Side-chain preferences of an antibody modelled against a TPM domain-containing protein

An aspartate on one helix of the target, a TPM domain-containing protein from Gammaproteobacteria, lay against the first heavy-chain loop of an antibody Fv. Around it stretched a largely helical site of charged and hydrophobic side chains. All structures and binding effects described here were computed rather than measured, and may be mistaken.

Target sequence: MANRYLCNLFTTRWSLTRHFGTKVLRAIELAVRDSEQQHSGELRFAIEASLDFPALLRGTTARDRAIEAFSQLRTWDTEANNGVLIYLLLSEHDIEIVADRGYTGKVTHAEWQDVCRHMKDQYSAGHFEAGSLEGIELVTQLIRRHFPRSSDDVNELPDKPVIL

Starting antibody: VH: QVQLVQSGAEVKKPGSSVKVSCKASGYSFNLYYMHWVRQAPGQGLEWIGYIFPGEGITEYNQNFKDKATITADESTNTAYMELSSLRSEDTAFYFCARSPLSLRYWGQGTTVTVSS VL: DIQLTQSPSSLSASVGDRVTMSCKSSQSVLRPLIGKNYLAWYQQKPGKAPKLLIYWASNLQSGVPSRFSGSGSGTDFTLTISSLQPEDIATYYCHQYYKGSTFGGGTKLEIK

Modelled complex:
């Protein structure tokens, strides 16, 4: 991998739209919506092309940015602390999952990392839609295991993926 | 690399049982459904059921609900399928296969032969 | 219970021919919200485990030659080999994974 400054400098909004065009983003939105019907948790999907120069100077990692995005998107704003963010940083080929406190002691860091690795493997093979939908399916299974659907559940967060 | 390695061939008498294993490696065993598929000699593929190992949640083909029992051992990353009350028509190849979505990864198959 | 019917059960063709085979389901395998047909195609050679060719009815699995393609929606699906090669001798199965899991009876492909 090239220097962080170089890979973030040369990854543009055009690079993002090549792999995550309107059809793929719609598929992600519909998959998140389908996921929300299966559990009482909340799921968000965010995509960022690259980090800006001030973030790079501060030494911001993809994980740091994912945690910031979790807060910015109010993924914490659930009654059961069961929000989950899938965050993609295209410039560094990095996928991060940020899960709220409701998963502490229930889902391990290694389990979240395996989902990230599965998605990364699919993206490396050029399968951006399949990788995203499979990642959402795997996260959905983890959410449903601990926060199953009840008849009075309310969708607390937006379903659309966010481009940062 | 994802690998599914199954136990060896079995020869059994009618009325007995058999337990076929499928050892998984290269991924987090508890995160993925493990399926079992049967293929009688010269015939097509027949889905038996699956297990979600982390919770032990199973679903079975109705034709196998009283025949097959699918289990998993998280400590050894191994799924099992037990066939009870064996009859000659249970003679087949038995495969394990992993999801999600479609069955991308398959074990090598285990021959079970039921004869007197 | 979703049943899959494949036709023909056996098919013979020459190298270079365009080959088609059919899979029909008793119920739709289109997942309404996602808008994907949960149907796959597998190739199985004698003594070997099945190999995934096509998922979501029309998406080519990585490493599968581009001469393979899938089409159809809802209940009617087709696998096409645009130019048959000698190594394509196999039995082909369709598989639905929308509700439970069901395989078709297979289409055995031979070369004349």
């Amino acid at each position: 991998m090239a220097n962080r400054y170089l890979c973030n400098l040369f990854t543009t909004r055009w690079s993002l739209t090549r792999h995550f065009g309107t059809k793929v983003l719609r598929a992600i939105e519909l998959a998140v919506r389908d996921s929300e019907q299966q559990h009482s948790g909340e799921l968000r999907f965010a995509i960022e092309a690259s980090l800006d120069f001030p973030a790079l100077l501060r030494g911001t990692t993809a994980r740091d940015r994912a945690i910031e995005a979790f807060s910015q998107l109010r993924t914490w704003d659930t009654e059961a602390n069961n929000g989950v963010l899938i965050y993609l940083l295209l410039s560094e080929h990095d996928i991060e999952i940020v899960a709220d406190r409701g998963y502490t002691g229930k889902v391990t860091h290694a389990e979240w990392q395996d989902v990230c690795r599965h998605m990364k493997d699919q993206y490396s093979a050029g399968h951006f839609e399949a990788g995203s939908l499979e990642g959402i399916e795997l996260v959905t299974q983890l959410i449903r295991r601990h926060f199953p659907r009840s008849s009075d559940d309310v969708n607390e967060l937006p379903d659309k993926p966010v481009i940062l | 690399q994802v690998q599914l390695v199954q136990s060896g061939a079995e020869v059994k008498k009618p009325g007995s049982s058999v337990k076929v294993s499928c050892k998984a490696s290269g991924y987090s065993f508890n995160l993925y459904y493990m399926h079992w598929v049967r293929q009688a000699p010269g015939q097509g593929l027949e889905w038996i059921g699956y297990i979600f190992p982390g919770e032990g949640i199973t679903e079975y083909n109705q034709n196998f609900k009283d025949k097959a029992t699918i289990t998993a051992d998280e400590s050894t990353n191994t799924a099992y399928m037990e066939l009870s009350s064996l009859r000659s028509e249970d003679t087949a190849f038995y495969f394990c296969a992993r999801s999600p979505l479609s069955l991308r990864y398959w074990g090598q198959g285990t021959t079970v032969t039921v004869s007197s | 219970d979703i049943q899959l019917t494949q036709s023909p059960s056996s098919l013979s063709a020459s190298v270079g021919d365009r080959v088609t085979m059919s899979c029909k389901s008793s119920q739709s395998v289109l997942r309404p919200l996602i808008g994907k047909n949960y149907l796959a195609w597998y190739q199985q050679k004698p003594g070997k485990a099945p190999k995934l060719l096509i998922y979501w009815a029309s998406n080519l699995q990585s490493g599968v030659p581009s001469r393979f393609s899938g089409s159809g929606s809802g209940t009617d699906f087709t696998l096409t080999i645009s130019s048959l090669q000698p190594e394509d001798i196999a039995t082909y199965y369709c598989h639905q994974y929308y509700k439970g899991s069901t395989f078709g009876g297979g289409t055995k492909l031979e070369i004349k």

Numbering runs sequentially along each chain rather than by an antibody scheme. The aspartate, target D114, initially hydrogen-bonded to heavy-chain S28. Heavy-chain CDR-H2 reached target R145, CDR-H3 met target E134 and E137, and the light chain covered target R33, D34, E129, A130 and L133. Each design was built on the best design so far and compared with it, and swaps were carried forward only where stated.

The first design combined heavy-chain L31->F and L101->F, and it ranked far lower. Heavy-chain L31 had rested against target E111, D114 and L142, and heavy-chain L101 against target E134 and E137. No reliable model of the new complex emerged. The rigid rings may have been too bulky, but neither could be blamed individually.

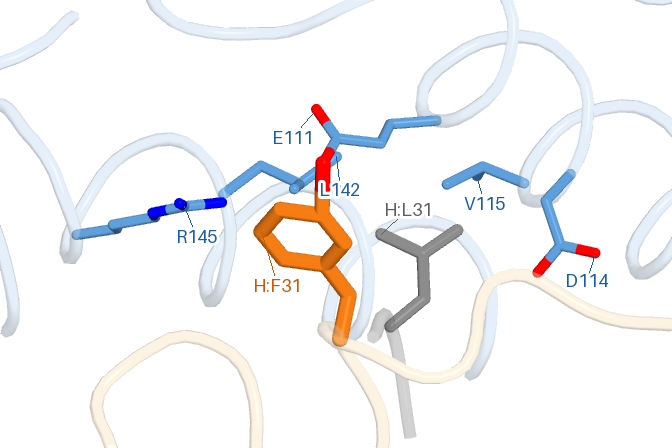
Heavy-chain L31->F near target E111, D114, V115 and L142, with the old side chain gray, the new one orange and target residues blue. These views use one predicted model apiece and draw its polar contacts as dashes; only those that persist from model to model count as bonds in the text.

Heavy-chain S28->R with light-chain R31->G was predicted to destabilize the complex severely. The serine had hydrogen-bonded to target D114, and the original arginine had formed a salt bridge with target D34. The antibody could no longer be placed with confidence, so any explanation is tentative, but the swaps altered polar contacts at both ends of the site.

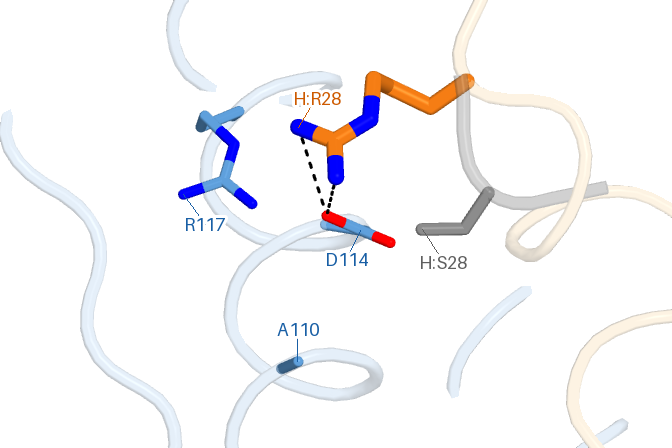
Heavy-chain S28->R beside target A110, D114 and R117.

Heavy-chain R104->Y together with light-chain Y55->L was expected to hurt binding. The new tyrosine traded a salt bridge to target E134 for hydrogen bonds to target Q122 and E134. The leucine gave up the old ring's contact with target A130 and only grazed E134, while heavy-chain Y33 lost its hydrogen bond to target R144. Any of these changes could have contributed.

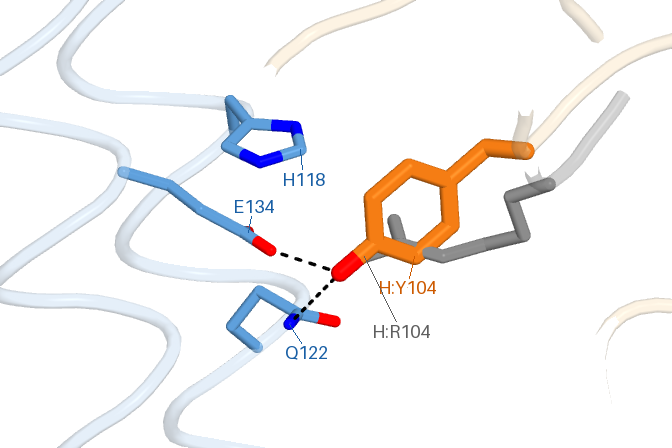
Heavy-chain R104->Y with target H118, Q122 and E134.

With heavy-chain E55->D and P100->V, the design ranked far higher. The proline had scarcely reached target H118, whereas valine settled against target E134, E137 and L138. The shorter aspartate still touched target R145 but lost the salt bridge, and light-chain S62 gained a hydrogen bond to target H127. Nonpolar packing by the valine was a plausible cause, although it was not tested alone. Both swaps were carried forward.

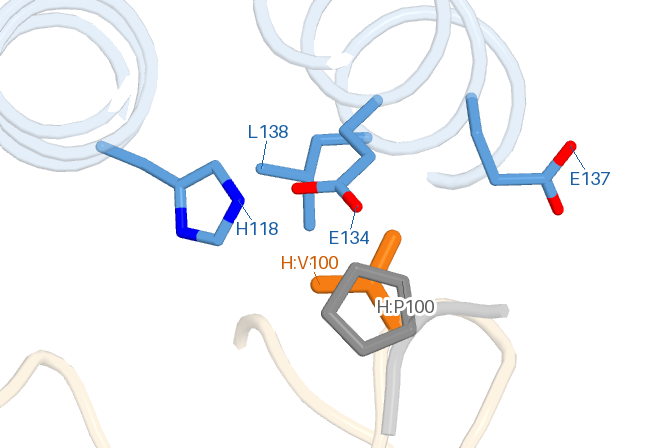
Heavy-chain P100->V among target H118, E134, E137 and L138.

Heavy-chain Y27->L and Y32->P were together predicted to destabilize the complex. Heavy-chain position 27 remained at the fringe of target D114 and R117. Heavy-chain Y32, however, had hydrogen-bonded to target D114 and lain against both it and L138, and proline kept no lasting contact. That loss seemed the likelier cause, and proline may also have strained the loop.

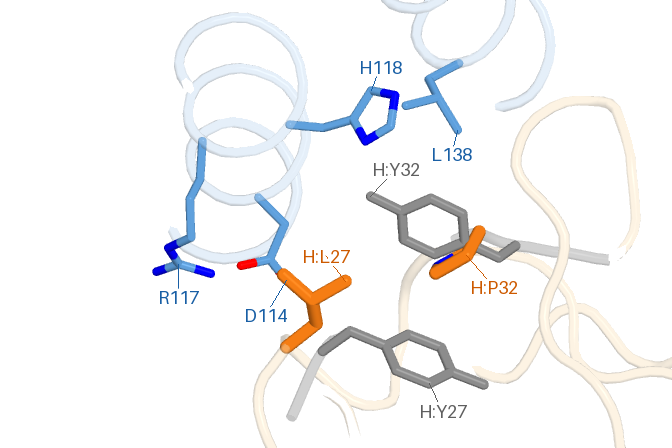
Heavy-chain Y32->P and Y27->L near target D114, R117, H118 and L138.

The single swap heavy-chain F52->N was expected to help. Phenylalanine had pressed against target Q141 and R145, whereas asparagine only brushed R145, and the backbone of heavy-chain N30 now hydrogen-bonded to that arginine. Removing the ring perhaps let the arginine reach a better partner. This became the best design so far.

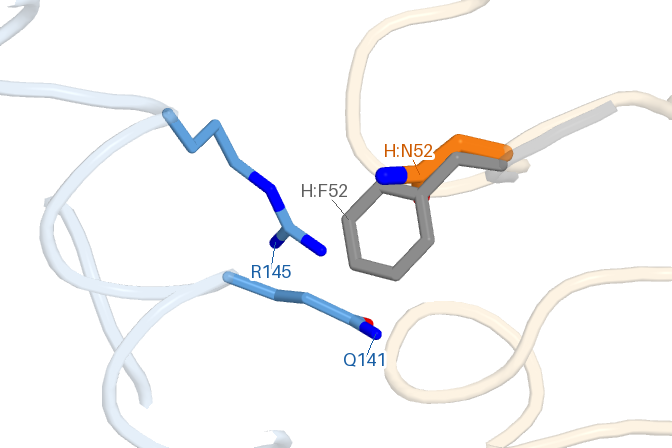
Heavy-chain F52->N beside target Q141 and R145.

A design carrying heavy-chain L31->K and L101->Y ranked much lower. Heavy-chain L31 had by now nestled against target D114, V115, L138 and L142, and heavy-chain L101 against target E137. As with the phenylalanines, no dependable arrangement was found. Lysine would bring a charge into a mostly hydrophobic patch and tyrosine would add bulk, but these positions were again changed together.

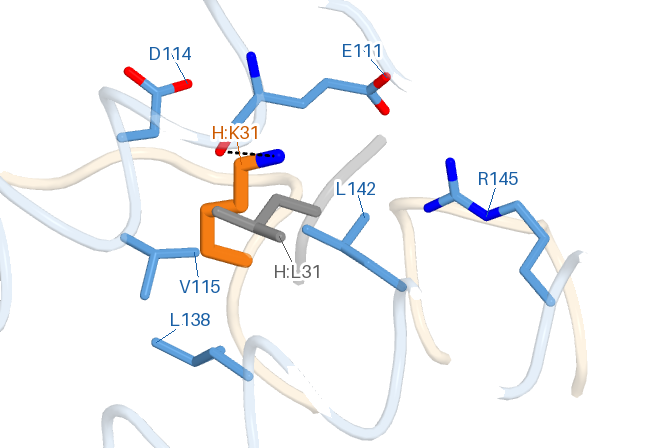
Heavy-chain L31->K among target D114, V115, L138 and L142.

Pairing heavy-chain G54->Q with light-chain L33->D was expected to hurt badly. The glutamine made fuller contact with target R145, but the hydrogen bond from heavy-chain N30 to that residue vanished, as did the hold of heavy-chain Y32 on target D114. The aspartate replaced a leucine lying on target R33 and D34 and put a negative charge next to D34. Both repulsion and crowding were plausible.

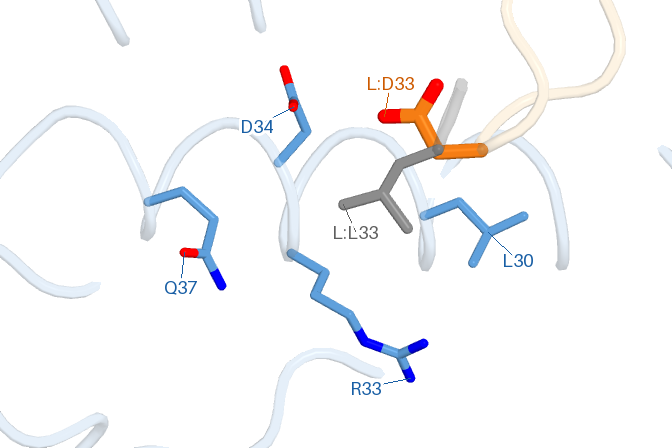
Light-chain L33->D facing target L30, R33, D34 and Q37.

Light-chain L33->V and S62->V left the ranking essentially unchanged. The first valine preserved the leucine's contacts with target R33 and D34. The second lay against target A125 and H127, which serine had hardly reached. A smaller hydrophobic residue thus seemed acceptable at light-chain position 33, and the added packing brought no evident net gain.

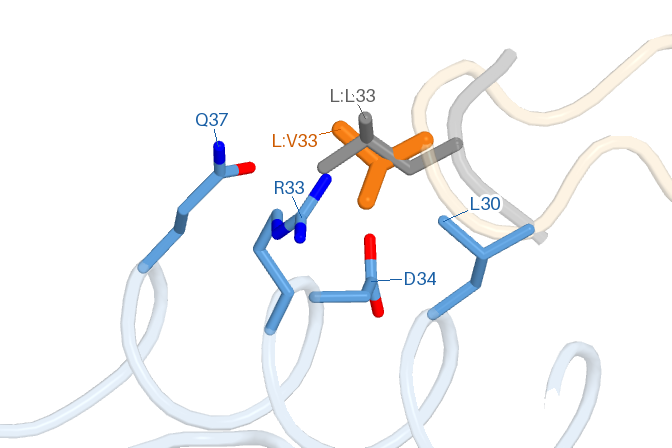
Light-chain L33->V against target L30, R33, D34 and Q37.

Light-chain L33->R with Y55->W was predicted to destabilize the complex strongly. Arginine formed a salt bridge with target D34 and a hydrogen bond to target Q37, while tryptophan kept the contact with target A130 and added H127. Elsewhere, heavy-chain D55, heavy-chain L101 and light-chain I34 lost their contacts with target R145, E137 and D34, respectively. The larger side chains may have won local contacts at the expense of the overall fit.

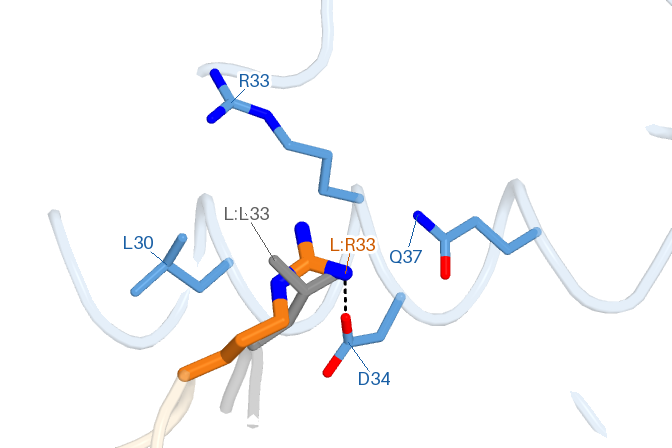
Light-chain L33->R near target L30, R33, D34 and Q37.

Heavy-chain R104->F and light-chain Y55->Q were expected neither to help nor to hurt. Phenylalanine lost the salt bridge to target E134, and glutamine only skimmed target A130 and E134. Heavy-chain L101 gained contacts with target L133 and E134, possibly compensating. Neither original residue appeared indispensable, so the lost salt bridge alone was unlikely to explain the earlier result at these positions.

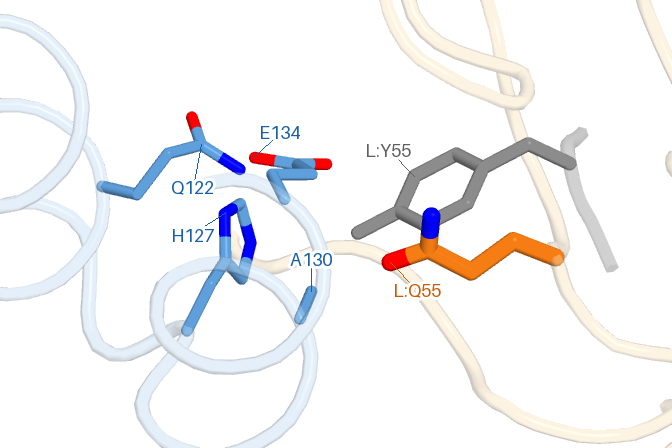
Light-chain Y55->Q with target Q122, H127, A130 and E134.

On its own, light-chain K36->Q ranked far lower. The lysine's salt bridge with target E129 became a neutral hydrogen bond. Heavy-chain S28 also lost a hydrogen bond to target D114, and light-chain L33 slipped off target R33. Because glutamine still reached E129, the positive charge was probably what mattered, perhaps by holding the whole antibody in register.

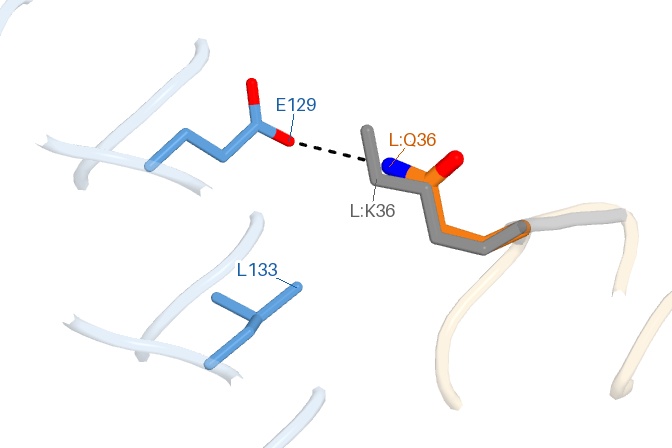
Light-chain K36->Q beside target E129 and L133.

Heavy-chain Y32->L was predicted to destabilize the complex. Leucine retained the contact with target L138 but neither touched nor hydrogen-bonded to target D114, and heavy-chain S28 and L31 also stopped packing against that aspartate. Together with the proline result, this suggested that the site favored tyrosine's combination of a broad ring and a hydroxyl group.

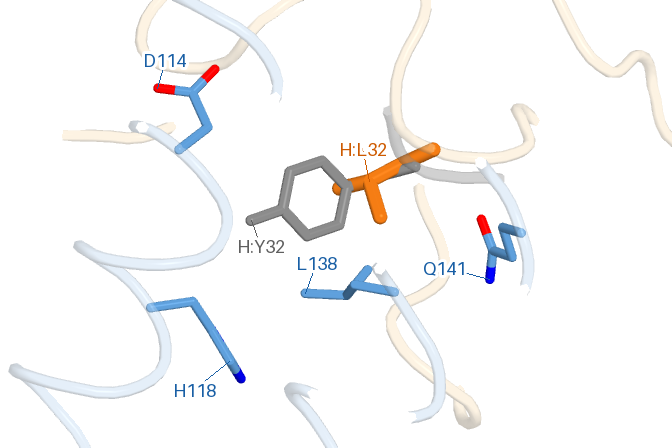
Heavy-chain Y32->L among target D114, H118, L138 and Q141.

Heavy-chain N30->T with light-chain L33->Q ranked about level with the best design so far. Threonine kept the backbone hydrogen bond to target R145 and added a hydrogen bond to target E111. Glutamine stayed on target D34 but left R33. Either both swaps were nearly neutral or their effects cancelled.

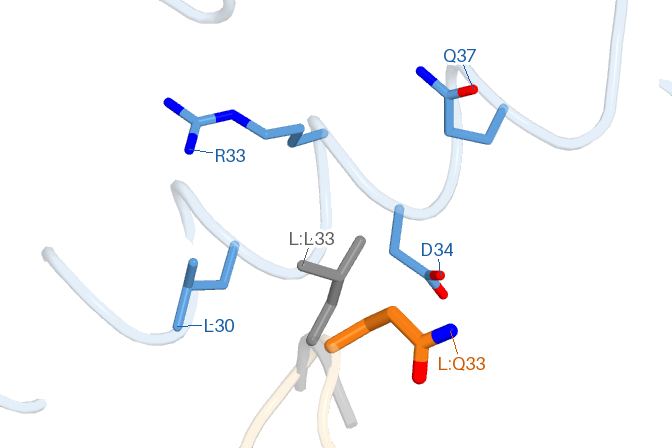
Light-chain L33->Q facing target L30, R33, D34 and Q37.

Light-chain R31->P was expected to hurt considerably. The salt bridge to target D34 disappeared, and proline made no persistent contact in its place. Light-chain L33 left target R33, and heavy-chain S28 and Y32 loosened their hold on target D114. The earlier glycine design had also removed this arginine, which pointed to its charge, although either replacement could have reshaped the loop.

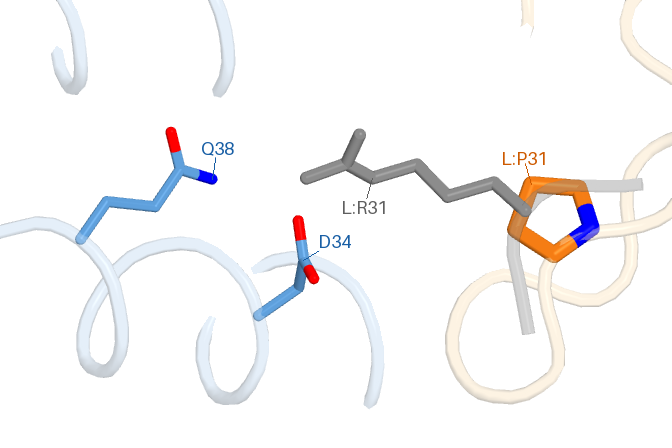
Light-chain R31->P near target D34 and Q38.

Heavy-chain S28->T and N30->T were predicted to stabilize the complex. Heavy-chain T28 preserved the serine's hydrogen bonds to target D114 and the backbone of A110, and extended its packing to target A110 and E111, presumably through the added methyl group. Heavy-chain T30 again bonded to target E111 and R145. Since it had given no net gain beside a different swap, T28 or the pairing may have been responsible. Both swaps were kept.

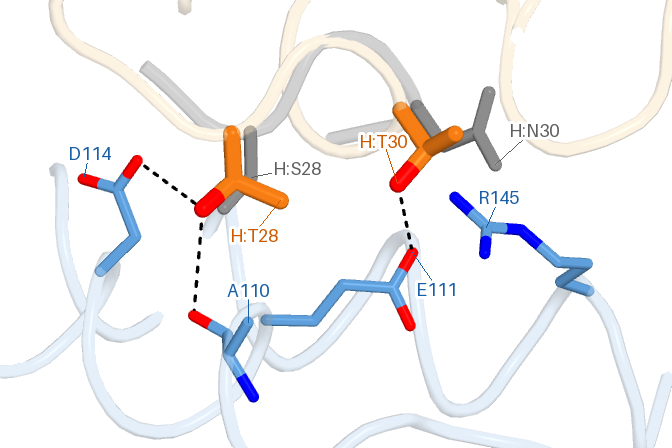
Heavy-chain S28->T and N30->T with target A110, E111, D114 and R145.

This design was the best overall. It carried heavy-chain S28->T, N30->T, F52->N, E55->D and P100->V with an unchanged light chain, ranked far higher than the start and had a confidently predicted interface.

Final antibody: VH: QVQLVQSGAEVKKPGSSVKVSCKASGYTFTLYYMHWVRQAPGQGLEWIGYINPGDGITEYNQNFKDKATITADESTNTAYMELSSLRSEDTAFYFCARSVLSLRYWGQGTTVTVSS VL: DIQLTQSPSSLSASVGDRVTMSCKSSQSVLRPLIGKNYLAWYQQKPGKAPKLLIYWASNLQSGVPSRFSGSGSGTDFTLTISSLQPEDIATYYCHQYYKGSTFGGGTKLEIK

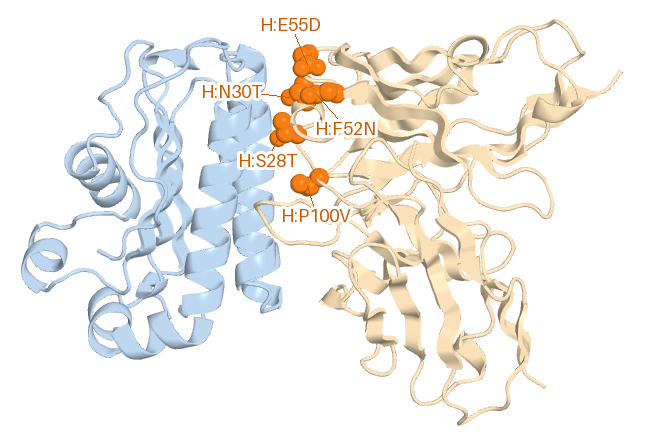
The final complex, with the target pale blue, the antibody pale orange and side chains that differ from the start shown as orange spheres.

Taken together, the predictions favored an interface held at both ends. Around target D114 and E111, they favored small hydroxyl-bearing side chains at heavy-chain positions 28 and 30 and tyrosine at 32. Around target L138, they favored medium-sized aliphatic residues, namely heavy-chain L31 and V100, with L101 alongside on target E137. Near target R145, a small polar residue at heavy-chain position 52 was preferred to a ring. At the other end, the predictions favored positive charges at light-chain positions 31 and 36, opposite target D34 and E129, with an uncharged residue at light-chain position 33.

The clearest changes to avoid were removing light-chain R31, light-chain K36 or heavy-chain Y32, each of which was predicted to weaken binding on its own. Paired swaps also cautioned against charge at light-chain position 33, ring or lysine replacements for heavy-chain L31 and rings at heavy-chain position 101. Extra contacts were not in themselves rewarded, and the models preferred side chains that fitted while leaving the rest of the interface in place.